Nanobody substitutions against a staphylococcal YlxQ protein

The target was a YlxQ family RNA-binding protein from Staphylococcus.

Target sequence: MKQPLLNFLGLAMRAGKVKSGESVILTEIKKQRLYLVLIASDASENTIKTLTNKCKSYHIPYRLISNRYELGEAVGKEARVNIGITDQGFAKKLISMIDE

Starting nanobody, numbered sequentially along the chain: EVQLVESGGGLVQPGGSLRLSCVGSGRTFSSLAVGWYRQAPGQEPEFLARIIPSLSANYADSVKGRFTISRDLAKSTVYLQMDYLKPEDTAVYYCNALNLKTLDEAWGQGTQVTVSS

Predicted starting complex, target first:
Amino acid sequence: MKQPLLNFLGLAMRAGKVKSGESVILTEIKKQRLYLVLIASDASENTIKTLTNKCKSYHIPYRLISNRYELGEAVGKEARVNIGITDQGFAKKLISMIDE
Amino acid sequence: EVQLVESGGGLVQPGGSLRLSCVGSGRTFSSLAVGWYRQAPGQEPEFLARIIPSLSANYADSVKGRFTISRDLAKSTVYLQMDYLKPEDTAVYYCNALNLKTLDEAWGQGTQVTVSS
């Protein structure tokens, strides 16, 4: 289950539909440019609180999944604790994969 | 499926006001988040405001204090009141409806707003 999710996230990255970096993600949330925010389950308590509070305030769905190293690898980085999905179709598919 | 029709656009002088309307069809419109975006030629679309089913609203910093979004559930209509209009507000304005749970999204065809002396 985890590998198909990470492979699909990699496809979204190659399609140019992914943003990452906390300051980038917070800005994109405020501008309503994200359809989903993925947060590494091993992110710090402060990071989780900051991201989830902002997502709730701006009505952006979010999911805590995986860990920073797996998420980073999927998007061509060493580690990432936050990933924003800029495309409706990719976001809907990712949510369906996570929630089943 | 939700269908959206915008109206209320037009030509207005700087400092003037317009009210845009977005009429939604379909039974689920009252349960959707409804927002306004604008796009000028050669520019990326810009988020302006969104109102959710509980009537809470969020605004882009660029329009806070000048634009007000509101919702009339009985008429299946969302309004964007635009005050103190500037030439920089010239754009096509689009209504957007979003299901916050499924992410299903619908767009109107747009209404032109031109602010010019």

All structures and effects described here were computed by comparing predicted interfaces, and none was measured.

1. Ile52→Gln/Leu103→Tyr/Glu105→Leu was predicted to bind worse than the starting nanobody, its parent. Neither could be placed reliably on the target, so no contacts explain the effect of these CDR2 and CDR3 changes.

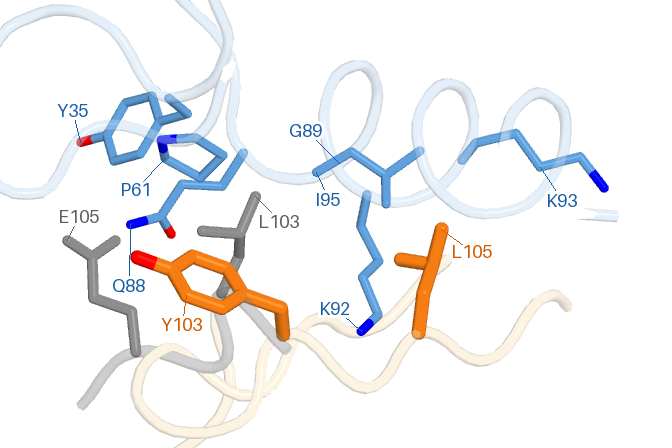
Leu103→Tyr and Glu105→Leu near target Tyr35, Pro61 and Lys92, with old side chains gray, new ones orange and target residues blue. Each close-up shows one of several predicted models, with close polar atoms joined by dashes; the text goes by what most predictions agree on, which may be fewer bonds.

2. Ile52→Val/Asn58→Ala/Leu103→Asn was predicted to destabilize the complex. Two CDR2 side chains shrank and one in CDR3 became polar, and the binding mode remained undefined.

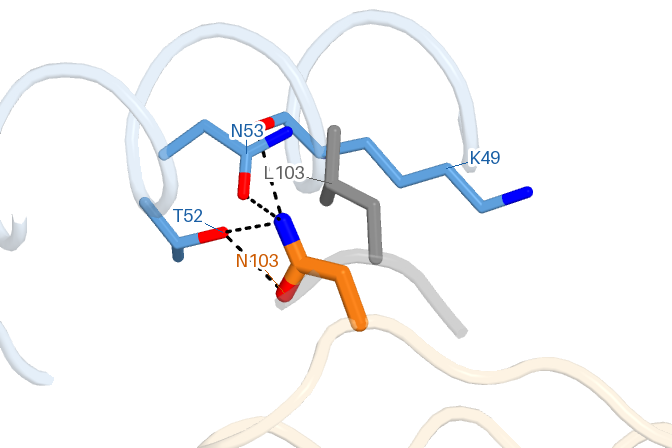
Leu103→Asn near target Lys49, Thr52 and Asn53, with the parent laid onto the mutant's pose.

3. For Ile52→Leu/Leu100→Ala/Glu105→Gln, the prediction was worse binding. CDR3 lost a large hydrophobic side chain and a negative charge, but without a dependable model neither loss could be tied to the result.

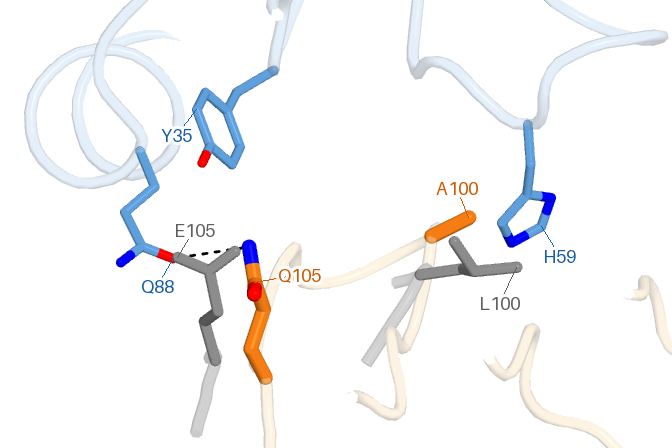
Glu105→Gln and Leu100→Ala with target Tyr35, His59 and Gln88.

4. Arg50→Gly, in CDR2, was predicted to weaken binding. Removing the long, charged side chain left the nanobody's position uncertain, so there was no structural explanation.

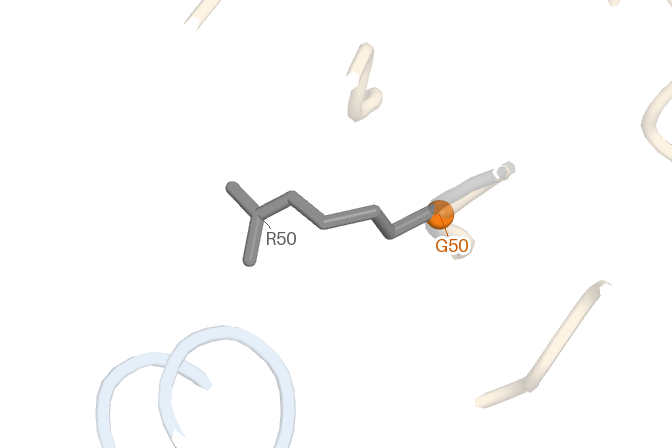
Arg50→Gly, with the parent laid onto the mutant's pose and no target residue close enough to draw.

5. Ile52→Leu/Leu100→Pro/Glu105→Arg gave a less stable predicted complex. Proline restricts a loop's backbone and arginine reversed the charge at 105, but no credible interface emerged against which to judge either.

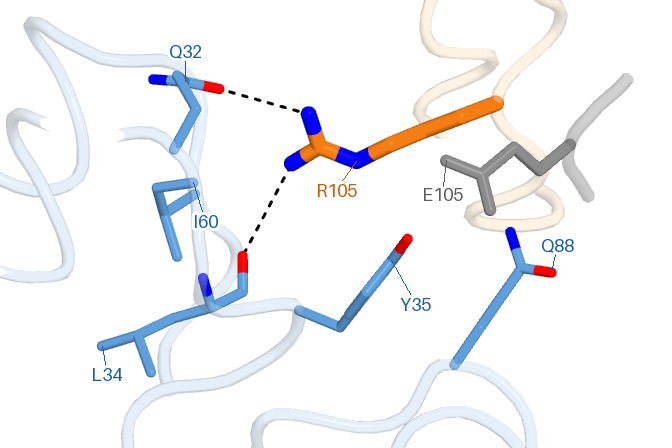
Glu105→Arg with target Gln32, Tyr35 and Gln88.

6. Asn58→Asp/Thr102→Ser/Glu105→Met was expected to bind worse. In effect, a negative charge moved from CDR3 to CDR2, with the docking still unresolved. The starting sequence remained the parent.

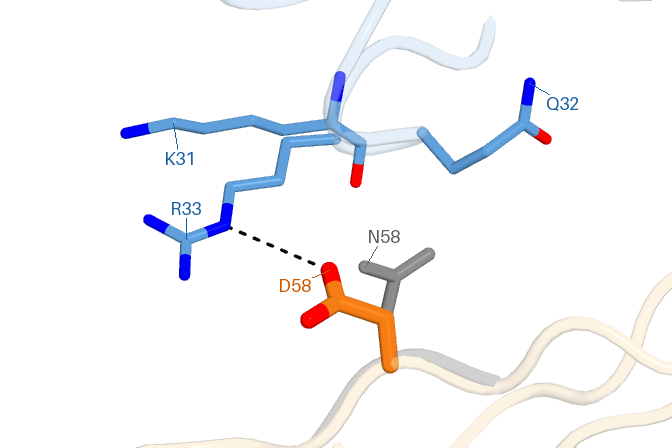
Asn58→Asp near target Lys31, Gln32 and Arg33, with the parent laid onto the mutant's pose.

7. Asn58→Val/Leu98→Arg/Lys101→Arg was predicted to stabilize the complex and became the parent. A defined interface appeared, with Val58 in CDR2 resting against target Tyr58 and His59, and Arg98 in CDR3 lying on target Tyr35. Binder Arg101 found no consistent partner. Valine's methyl groups and arginine's long chain both suit aromatic surfaces, so these two plausibly anchored the nanobody, although neither was tested alone.

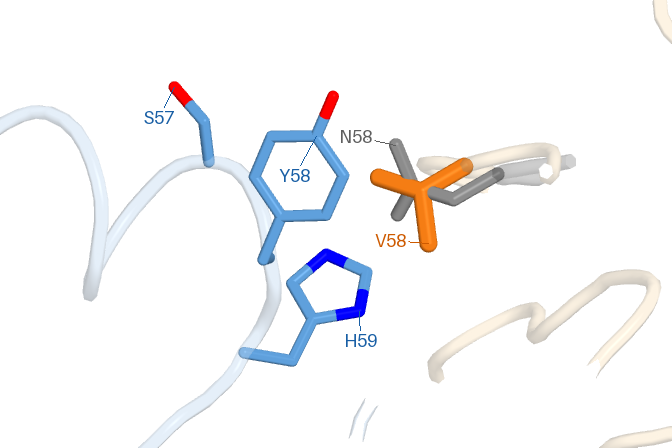
Asn58→Val with target Ser57, Tyr58 and His59.

8. Arg50→Gly, made in this new parent, was predicted to bind far better and was carried forward. Binder Arg50 had hydrogen-bonded to target Gln32, whereas the glycine only grazed target His59. Framework Tyr37 now packed against target Gln32, while binder Leu103 lost its contact with target Pro61. The arginine had probably kept the framework from settling against the target. The same substitution was unfavorable in mutant 4, so its benefit apparently depended on the changes inherited from mutant 7.

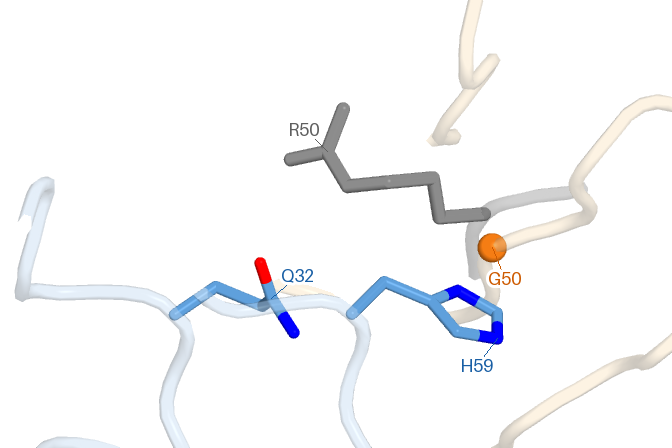
Arg50→Gly with target Gln32 and His59.

9. Ile52→His/Arg101→Glu/Leu103→Val improved predicted binding further and became the parent. Binder His52 lay against target His59, as the isoleucine had. Where Arg101 had only brushed target Ile95, Glu101 made a backbone hydrogen bond to target Arg63, whose positive charge may also favor an acidic neighbor. Val103 exchanged leucine's contact with target Tyr35 for one with Pro61, keeping the packing on target Ala91, Lys92 and Ile95 and the backbone bond to Gln88. CDR2 also engaged more fully: binder Leu55 packed on target His59, binder Ser56 made a backbone hydrogen bond to it, and binder Val58 reached target Ser57. The gain could not be assigned to any one substitution.

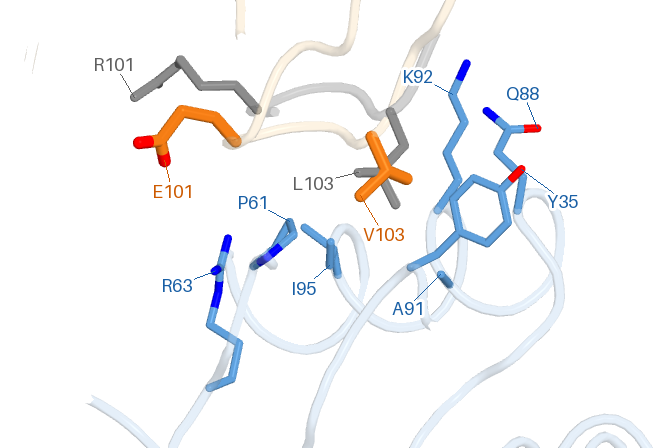
Leu103→Val and Arg101→Glu with target Pro61, Arg63, Ala91, Lys92 and Ile95.

10. Gly50→Asn/Ser56→Thr/Asp104→Trp was predicted to destabilize the complex severely, and the model no longer settled on a binding mode. In the parent, Asp104 had formed a salt bridge with target Lys92, which tryptophan cannot do. Crowding at binder position 50, or disturbance of the bond from binder Ser56 to target His59, could also have contributed.

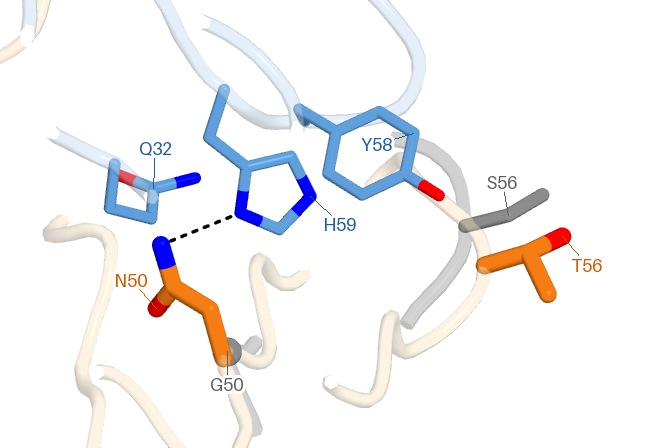
Gly50→Asn and Ser56→Thr with target Gln32, Tyr58 and His59.

11. Predicted binding was much worse with Ile51→Asn/Leu55→His/Thr102→Trp. The new side chains kept the old contacts: Asn51 skimmed target His59, His55 packed on it, and Trp102 skimmed target Lys92. Elsewhere, binder Ser56 lost its backbone bond to target His59 and binder Val58 lost its packing on that residue, while Arg98 gained a hydrogen bond to target Gln32. A looser CDR2 may account for part of the decline.

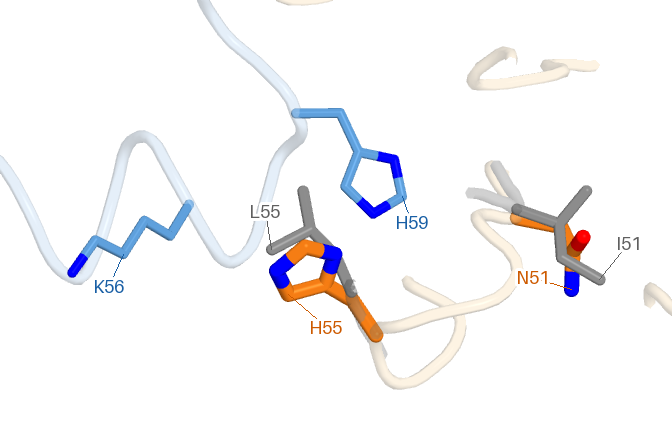
Leu55→His and Ile51→Asn with target Lys56 and His59.

12. Ser56→Gln/Val58→Gln/Arg98→Met was also predicted to bind far worse, leaving no trustworthy interface. It replaced both residues that had gained contacts in mutant 7, along with the serine bonded to target His59. A flexible, polar glutamine is probably a poor stand-in for valine against target Tyr58, but the three effects were not separated.

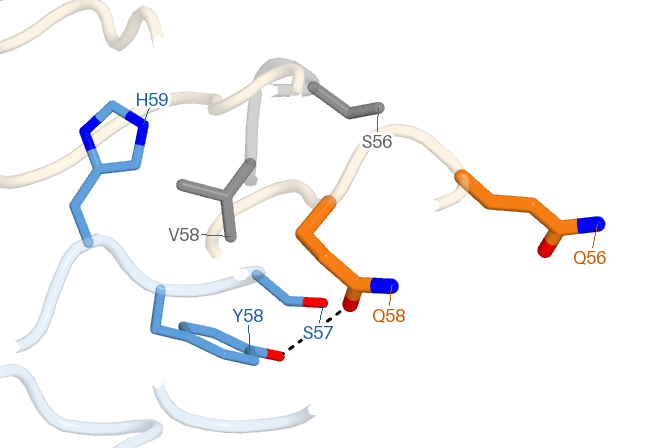
Val58→Gln and Ser56→Gln with target Ser57, Tyr58 and His59.

13. Thr102→Trp alone sharply destabilized the predicted complex, and the docking became uncertain. The threonine had hardly touched target Lys92, so lost contacts explain little. The bulky indole may have upset the CDR3 conformation that presents Glu101, Val103 and Asp104. It could therefore have contributed to the decline in mutant 11, although that mutant stayed docked.

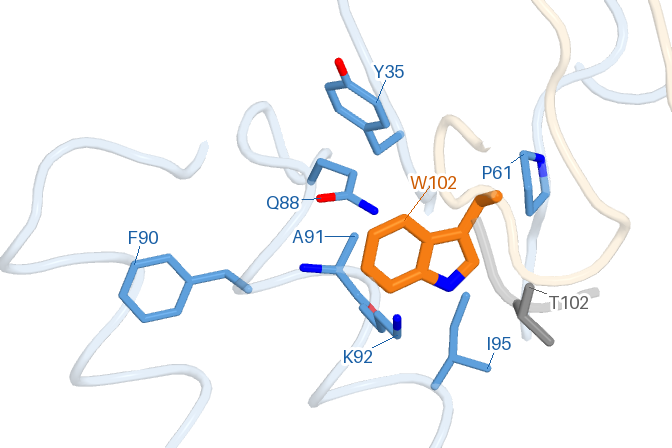
Thr102→Trp near target Gln88, Ala91 and Lys92, with the mutant laid onto the parent's pose.

14. Gly50→Ala/Val58→Thr/Val103→Ile was predicted to bind worse. Binder Ala50, like the glycine, made only glancing contact with target His59. Ile103 kept all of valine's contacts and added packing on target Tyr35 and Gln88, but Thr58 held only target Tyr58, losing Ser57 and His59. Trading a methyl for a hydroxyl at 58 may have cost more than the larger CDR3 side chain offered, though an effect of alanine or isoleucine cannot be excluded.

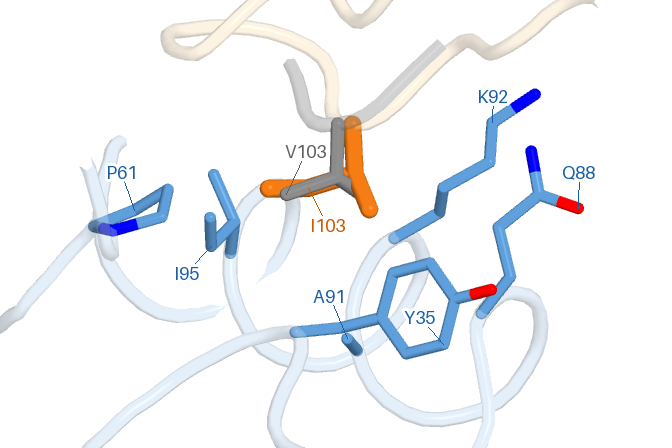
Val103→Ile with target Tyr35, Pro61, Gln88, Ala91, Lys92 and Ile95.

15. A large loss of predicted stability followed Gly50→Asn/Arg98→Val/Thr102→Ala, and the nanobody had no clear placement. Valine is probably too short to reproduce the packing of Arg98 on target Tyr35. However, this mutant shared Asn50 with mutant 10, which also lost its binding mode, and the part played by Ala102 is unknown.

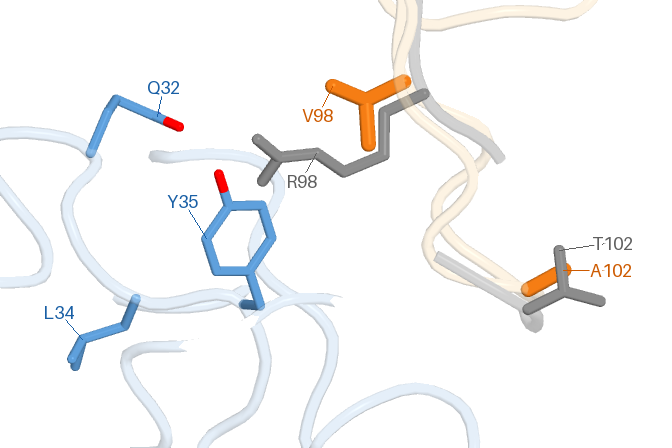
Arg98→Val and Thr102→Ala with target Gln32, Leu34 and Tyr35.

16. Leu55→Trp was predicted to destabilize the complex. The tryptophan kept leucine's contact with target His59 and extended to target Lys56, but binder Val58 came away from target Ser57 and His59. The larger ring seems to have gained its contact by displacing a neighboring part of CDR2.

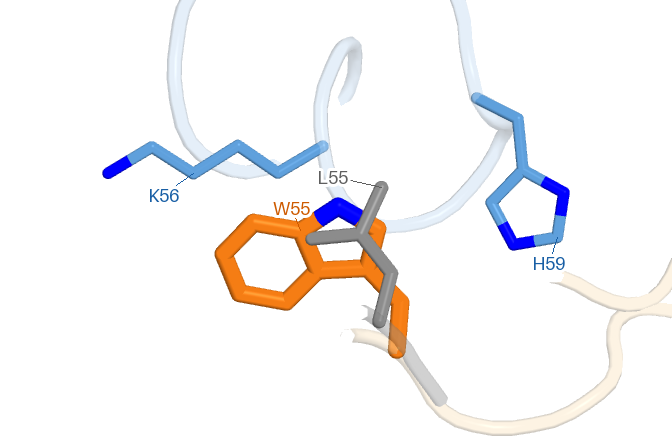
Leu55→Trp with target Lys56 and His59.

17. With the reversion Gly50→Arg, the nanobody was predicted to bind worse. Arginine recovered its hydrogen bond to target Gln32, and binder Glu105 gained packing on target Gln88. In exchange, binder Tyr37, Val58 and Leu100 lost their contacts with target Gln32, Ser57 and Pro61, respectively. As in mutant 8, room for close packing appeared to matter more than the hydrogen bond.

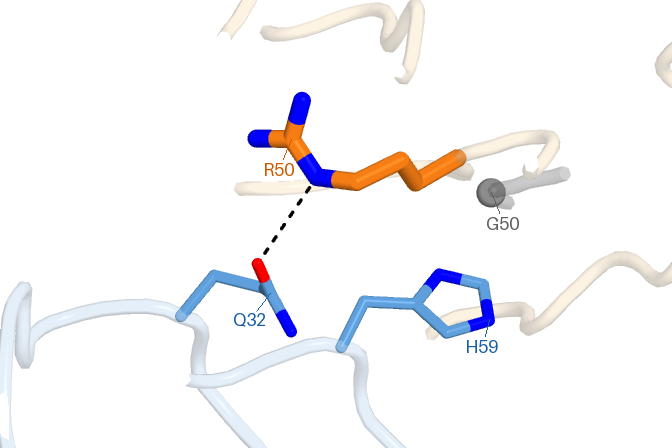
Gly50→Arg with target Gln32 and His59.

The best design was mutant 9, carrying Arg50→Gly/Ile52→His/Asn58→Val/Leu98→Arg/Lys101→Glu/Leu103→Val. It had a confidently modelled interface and was predicted to bind far better than the starting nanobody.

Final sequence: EVQLVESGGGLVQPGGSLRLSCVGSGRTFSSLAVGWYRQAPGQEPEFLAGIHPSLSAVYADSVKGRFTISRDLAKSTVYLQMDYLKPEDTAVYYCNARNLETVDEAWGQGTQVTVSS

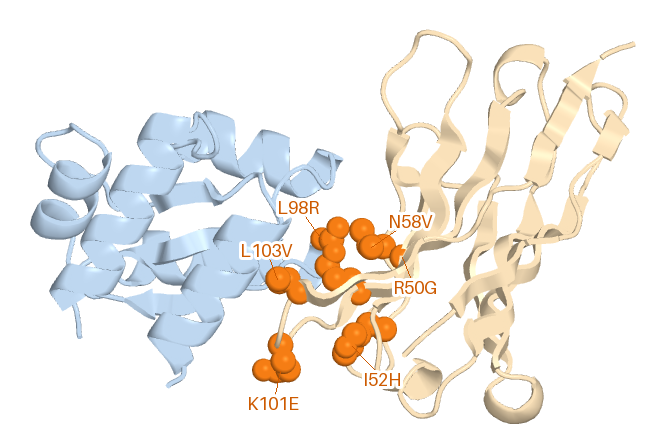
The final complex, with the target pale blue, the nanobody pale orange and the side chains that differ from the start as orange spheres.

The predictions favor a binder that fits closely around target His59 and its neighbors Ser57 and Tyr58. In CDR2, that meant histidine at 52, a medium-sized hydrophobic leucine at 55, serine at 56 with its backbone bond, and a compact, nonpolar valine at 58. Once the nanobody was docked, glycine was preferred at 50, apparently letting framework Tyr37 join Phe47 against target Gln32. Framework Asp61 added a salt bridge to target Lys30.

In CDR3, the favored design set Arg98 and Glu105 against target Tyr35, Leu100 on target His59 and Pro61, and a small aliphatic Val103 against target Pro61, Ala91, Lys92 and Ile95. Acidic residues met basic ones, with binder Glu101 backbone-bonded to target Arg63 and binder Asp104 paired with target Lys92.

The clearest things to avoid, each tested alone, are tryptophan at binder positions 55 or 102 and arginine at 50 in the docked design. Polar residues at 58, asparagine at 50 and replacement of Arg98 or Asp104 also look unfavorable, but only on evidence from combined substitutions. An added contact did not improve predicted binding when it loosened the packing around target His59.